Mutations in a Minibinder Against a Marinimicrobia Rieske Protein

The target is a Rieske domain-containing protein from a Marinimicrobia bacterium.

Target sequence: MIKVCHVKDLPEKTAKVIMVHETPVAVFNVGGNIFAWDNRCPHRGASLGDGYITDTTVQCKFHLWEFDIKKECAVANETIQLRSYQLEIIKGMIYLKNL

Starting binder sequence: QDPTAADIAELYEAIRELAGPEDRPEMVALVEEVLAQLPARTPEYRRITLERLRENMPENVERIRAQ

A model of the two together, with the target as the first chain:
């Protein structure tokens, strides 16, 4: 497992980007739901962790594509899916697992 | 005057100010791809999206240039 940060260090509607081998992974906090995606936007690889975050979407800053947090896919085309990473929270510390 | 039309005009002025001749066509294409989505969206979405296009333009020009 790879340590990310304590939940107290991941504010609402923010992301933390960490490197997992050669892949940047964005770890998001939305409404207390902690989830992790490949940080590279499926369109052109822009940083999703730097995007606009709402209660239901993450929007890439480059071409402004929206990605549905619940469905983990592009809003406009559900066949464009995000790579999701499993994580575990132990005593408030967030870990990425099954890398 | 329609605020959305004015916001669009400001986007093209910003492209002229920020993008050099080699980057300008791709920056125009990026803006036009986003604008094409707007008629199907709510007025609030259109307003926020135009603001974001303007705010992100310096970074987007740099990203295009680095390609």
């Amino acid at each position: 497992m790879i340590k990310v940060c304590h939940v107290k260090d991941l504010p609402e509607k923010t992301a933390k980007v960490i490197m997992v081998h050669e892949t940047p992974v964005a770890v998001f906090n939305v409404g207390g739901n902690i989830f992790a995606w490949d940080n590279r936007c499926p369109h052109r690889g822009a940083s999703l962790g730097d995007g606009y975050i709402t209660d239901t979407t993450v929007q890439c800053k480059f071409h402004l594509w929206e990605f549905d947090i619940k469905k983990e896919c592009a809003v406009a085309n559900e066949t464009i899916q995000l790579r999701s990473y499993q994580l575990e929270i132990i005593k408030g510390m967030i870990y990425l697992k099954n890398l | 005057q329609d605020p959305t039309a004015a916001d669009i005009a400001e986007l093209y002025e910003a492209i002229r100010e920020l993008a050099g001749p080699e980057d300008r066509p791709e920056m125009v294409a990026l803006v036009e791809e986003v604008l094409a989505q707007l008629p199907a969206r709510t007025p609030e979405y259109r307003r926020i999206t135009l603001e974001r296009l303007r705010e992100n333009m310096p970074e987007n020009v740099e990203r295009i240039r680095a390609q």

All structures and outcomes below are model predictions, and none has been tested experimentally.

Step 1. E33D shortens an acidic side chain in helix 2 of the starting binder, which the model cannot place reliably on the target. The predicted chance of binding is about the same. The variant is equally hard to place, and the starting design remains the current lead.

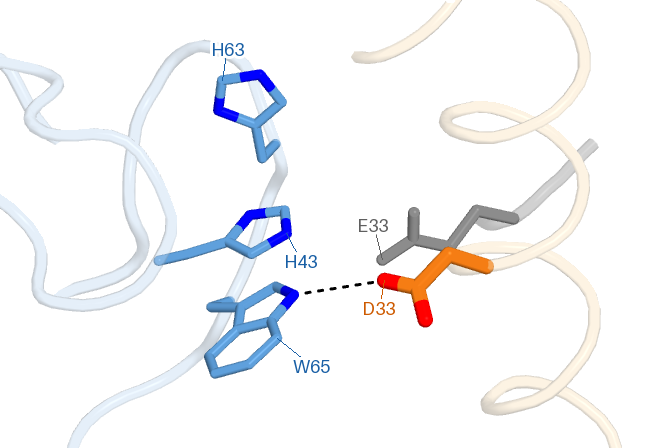
The E33D mutation with target His43, His63 and Trp65, showing the old side chain in gray, the new one in orange and target residues in blue. Throughout, dashed lines are the polar contacts of just the one model drawn; the discussion ignores those that don't recur across predictions.

Step 2. N56W puts a bulky aromatic ring in helix 3, replacing a small amide with no established contacts. By the model, binding becomes less likely. Without a dependable pose, no particular clash can be blamed.

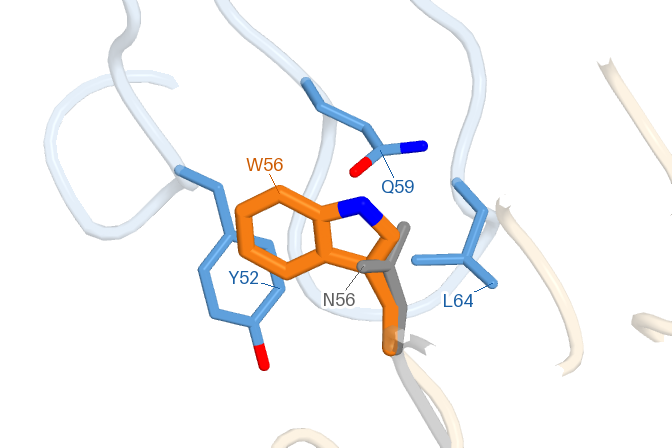
N56W with target Tyr52, Gln59 and Leu64, the old binder superimposed on the new pose.

Step 3. R52M exchanges a helix 3 arginine, whose partners are undefined, for a flexible, uncharged chain. The model finds this variant less likely to bind. Charge and hydrogen-bond donors are removed, but the uncertain pose leaves their role open.

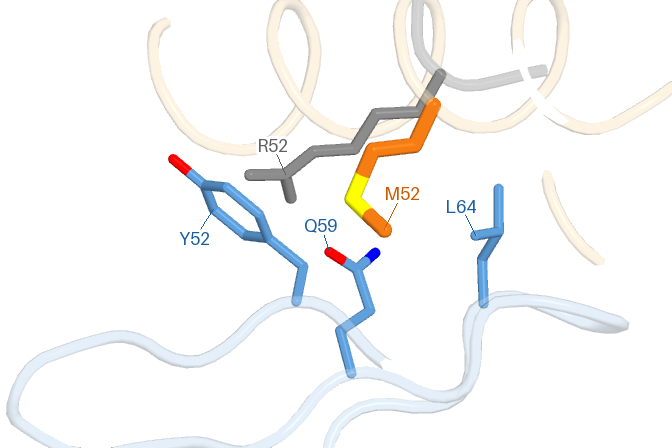
R52M with target Tyr52, Gln59 and Leu64.

Step 4. L30A trims Leu30 of helix 2, also without a known partner, to a methyl group. The predicted likelihood of binding falls. The binder still has no settled position, so contacts offer no explanation.

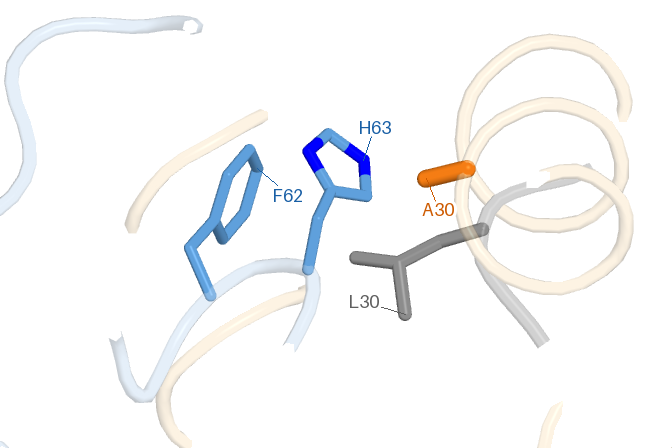
L30A with target Phe62 and His63.

Step 5. L30T replaces the same leucine with a small, branched, polar residue. Binding is modelled as about equally likely, and the mutation is not kept. The pose stays uncertain, leaving it unclear why threonine fares better than alanine.

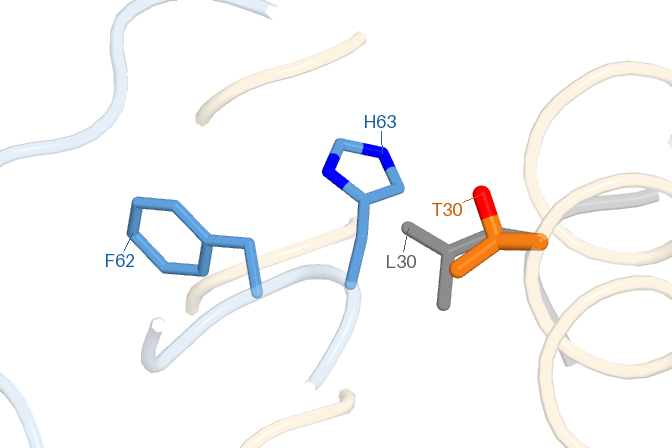
L30T with target Phe62 and His63.

Step 6. N60D gives a negative charge to a helix 3 amide that has no assigned contact. This design is less likely to bind, by the model. Aspartate cannot donate hydrogen bonds as asparagine does, though no reliable pose ties the loss to that difference.

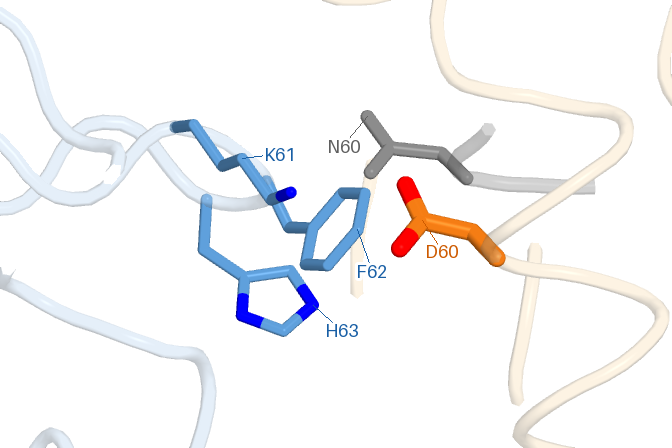
N60D with target Lys61, Phe62 and His63.

Step 7. L30W enlarges Leu30, still without defined contacts, to tryptophan. The model considers binding less likely. No clear pose emerges, so extra hydrophobic bulk here does not appear to anchor the binder.

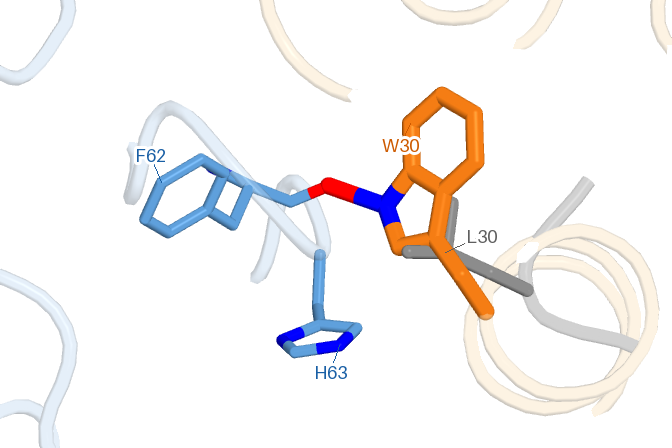
L30W with target Phe62 and His63.

Step 8. T49Y substitutes tyrosine for a helix 3 threonine with no identifiable partner. The model makes this variant far more likely to bind, and it becomes the current lead. The binder now has a defined pose, in which Tyr49 rests against the target's Leu64 and Glu66 and hydrogen-bonds to Glu66. Tyrosine probably suits these strand residues because its ring covers nonpolar surface while its hydroxyl reaches the carboxylate.

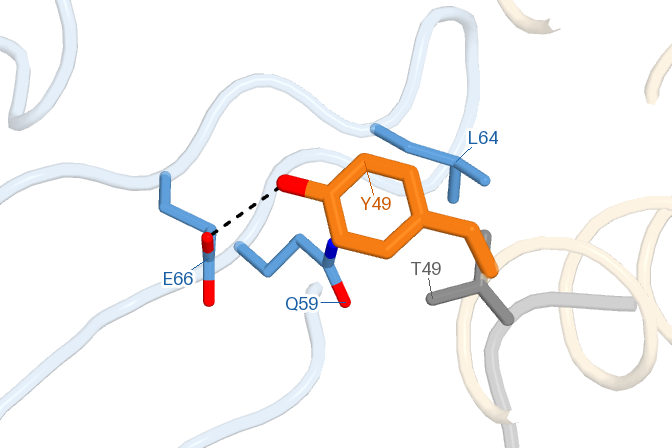
T49Y with target Gln59, Leu64 and Glu66.

Step 9. Y12R places a positive charge in helix 1, where Tyr12 makes no consistent contact with the target. Predicted binding becomes far less likely. The defined pose is lost, which direct contacts do not explain; the tyrosine may support the binder's own fold.

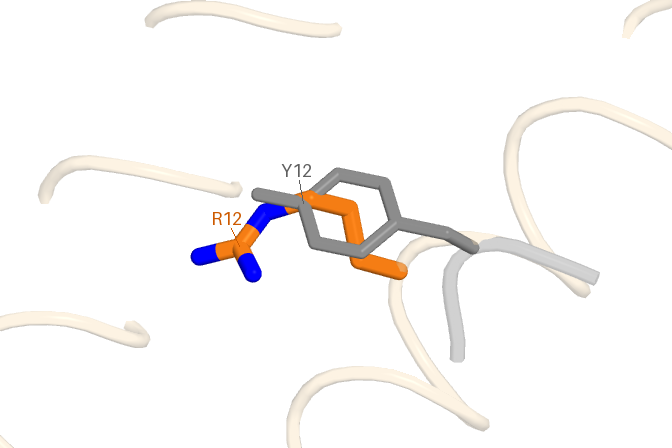
Y12R, with the variant superimposed on the earlier design's pose and no target residue near enough to draw.

Step 10. I64M alters the binder's Ile64, in helix 3, which lies against the target's loop residue Phe62. By the model, the variant is far less likely to bind. It can no longer be placed reliably. Both residues are hydrophobic, so the stiffer, branched shape of isoleucine may be what suits the ring.

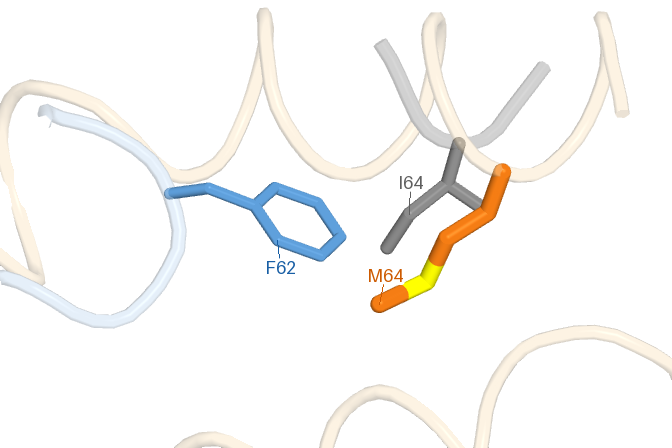
I64M with target Phe62.

Step 11. E33S shrinks the binder's Glu33, which now hydrogen-bonds to the target's His43 and leans on His63. The modelled chance of binding hardly moves, and the current lead stands. Ser33 only grazes His63, while Tyr49 gains a hydrogen bond to target Gln59. Either that gain compensates, or the His43 bond contributes little in this design.

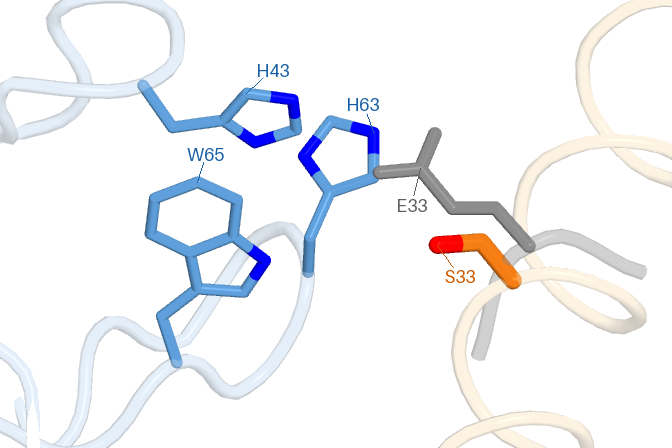
E33S with target His43, His63 and Trp65.

Step 12. E44A removes a helix 3 carboxylate that has no lasting contact with the target. Binding is more likely, by the model, and the mutation joins T49Y in the current lead. Ala44 has no regular partner either, and the binder's Asn56 stops packing against target Tyr52. Contacts do not explain the gain, which might reflect alanine's preference for helices or the reduced negative charge.

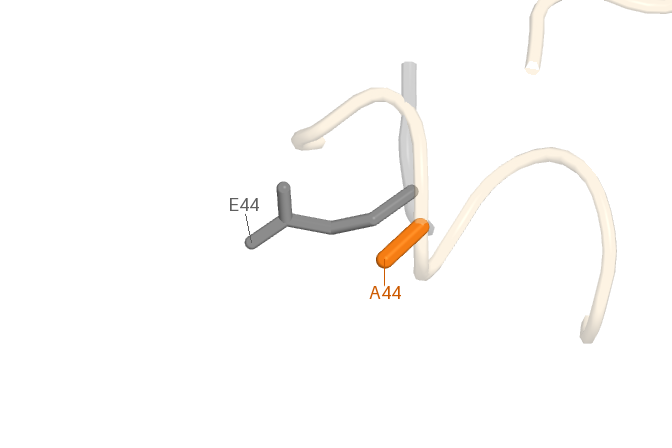
E44A, with no target residue near enough to draw.

Step 13. R52A truncates the binder's Arg52, which lies across the target's Tyr52 and Leu64 and hydrogen-bonds to Gln59. The model judges binding far less likely. No dependable pose survives, probably because a methyl group supplies neither the long packing surface nor the polar tip.

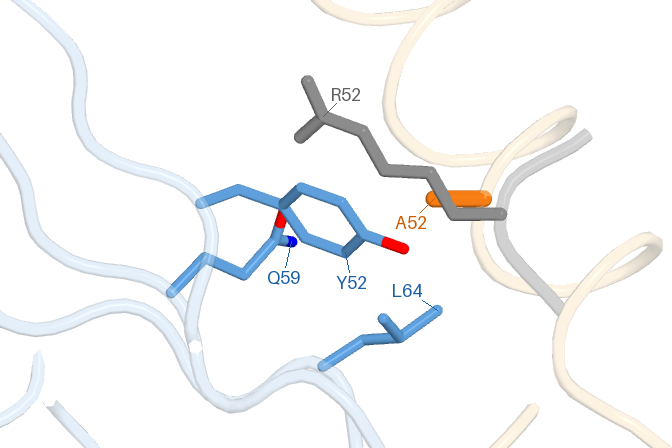
R52A with target Tyr52, Gln59 and Leu64.

Step 14. Y45R changes a helix 3 tyrosine that only brushes the target's Glu66. The resulting design is far more likely to bind, by the model, and takes over as the current lead. Arg45 forms a salt bridge with Glu66, while the binder's Arg41 loses its own bridge to that residue and Glu33 loses a hydrogen bond to target Trp65. Position 45 seems the better place from which to meet this negative charge.

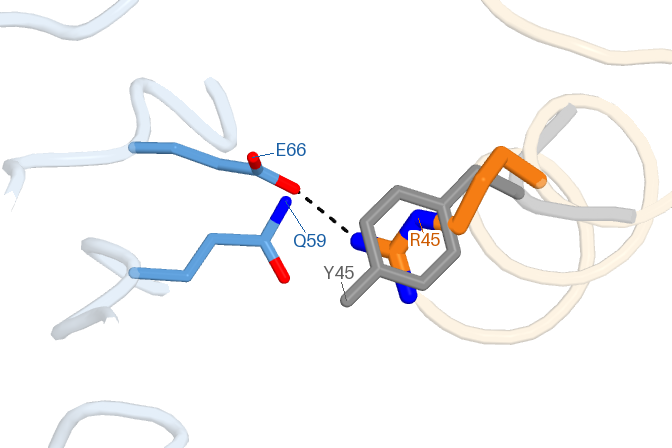
Y45R with target Gln59 and Glu66.

Step 15. Y49A removes the ring that packs against target Leu64 and Glu66, along with its hydrogen bond to Glu66. The predicted likelihood of binding drops sharply. Ala49 scarcely reaches Leu64, and the binder's Glu55 and Asn56 lose their contacts with target Tyr52 and Lys61, respectively. New hydrogen bonds from Glu33 to target Trp65 and from Arg41 to the Leu64 backbone do not compensate, suggesting that the tyrosine positions much of helix 3.

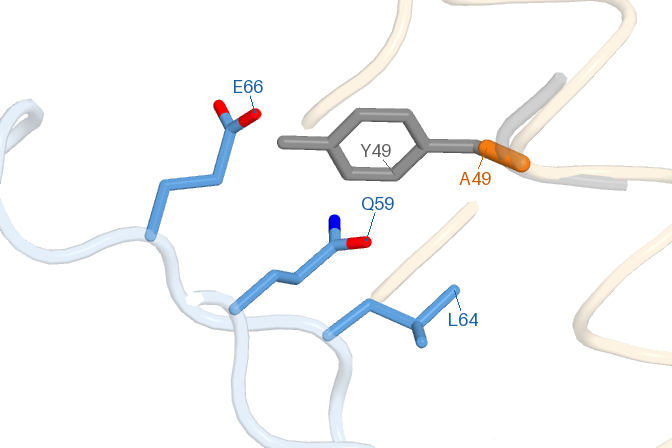
Y49A with target Gln59, Leu64 and Glu66.

Step 16. R52K keeps the positive charge of the arginine that contacts target Tyr52, Leu64 and Gln59. Binding becomes far less likely in the model. Lysine retains those contacts, and Glu33 gains a salt bridge to target Arg44. However, the binder's Leu30 leaves target His63, and Asn60 loses its hydrogen bond to the Phe62 backbone. Arginine's longer reach and flat guanidinium group may seat the binder in a way that lysine, methionine and alanine cannot.

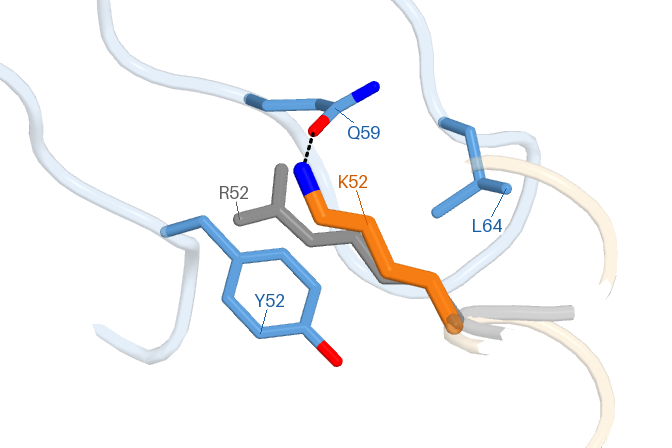
R52K with target Tyr52, Gln59 and Leu64.

Step 17. Y49H offers a smaller polar ring in place of the tyrosine contacting target Leu64 and Glu66. The model rates it far less likely to bind. His49 still packs against Leu64 but loses Glu66, although Arg41 regains its salt bridge there and Glu33 bonds to target Trp65. As with alanine, the side chain is probably too short to engage both strand residues.

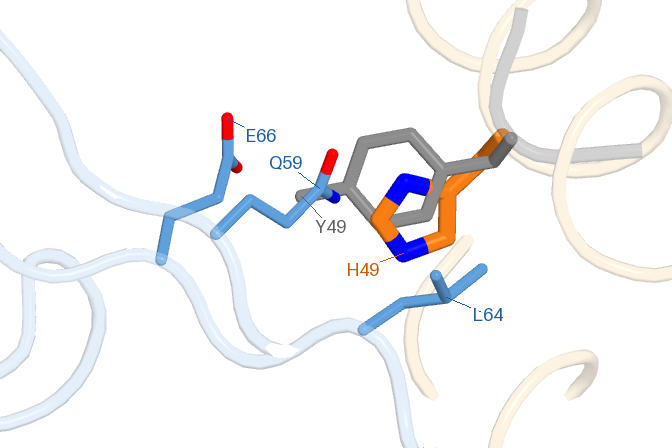
Y49H with target Gln59, Leu64 and Glu66.

Step 18. E33D is repeated in the current lead, where Glu33 hydrogen-bonds to target His43 and packs against His63. This time the variant is far less likely to bind, by the model. Asp33 keeps His63 but bonds to Trp65 instead of His43. Since serine was tolerated in an earlier design without the His43 bond, the cost may come from a misplaced carboxylate or from the changed background.

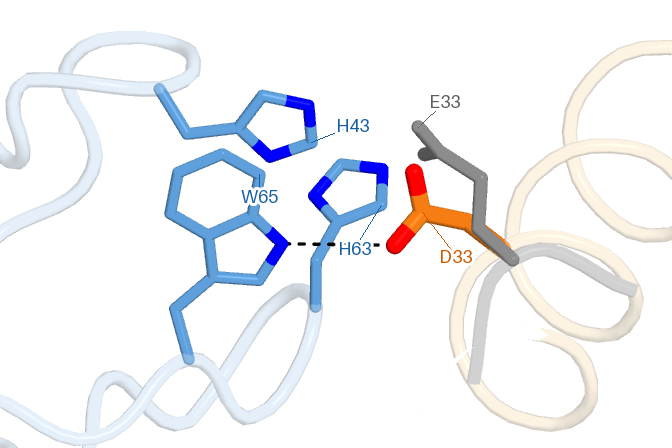
E33D with target His43, His63 and Trp65.

The best design is that of step 14, carrying E44A, Y45R and T49Y. It has a confidently modelled interface and is predicted to be far more likely to bind than the starting binder.

Final binder sequence: QDPTAADIAELYEAIRELAGPEDRPEMVALVEEVLAQLPARTPARRRIYLERLRENMPENVERIRAQ

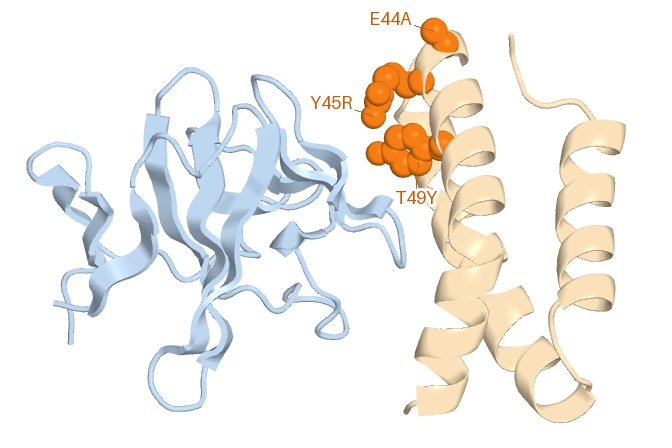
The final complex, with the target in pale blue, the binder in pale orange and side chains that differ from the start as orange spheres.

The predictions favor a binder whose helix 3 covers the target's strands with long side chains combining packing and polar contacts. They favor tyrosine at position 49 for Leu64 and Glu66, arginine at 45 for the charge of Glu66, and arginine at 52 for Tyr52, Leu64 and Gln59. Further along, the binder's Glu55 and Asn56 hydrogen-bond to target Tyr52, Asn56 and Asn60 bond to the loop backbone at Lys61 and Phe62, and Asn60, Arg63 and Ile64 gather around the Phe62 ring.

Helix 2 meets the target's His63 through Leu30, Glu33, Val34 and Gln37, with Glu33 also reaching His43. The evidence here is thinner, since Val34 and Gln37 were never varied and Leu30 was changed only before a pose emerged.

The predictions disfavor shorter side chains at 49 and 52, methionine at 64 and, in the final design, aspartate at 33, so chemically similar replacements are not necessarily safe. Away from the interface, they favor alanine over glutamate at 44 and tyrosine over arginine at 12.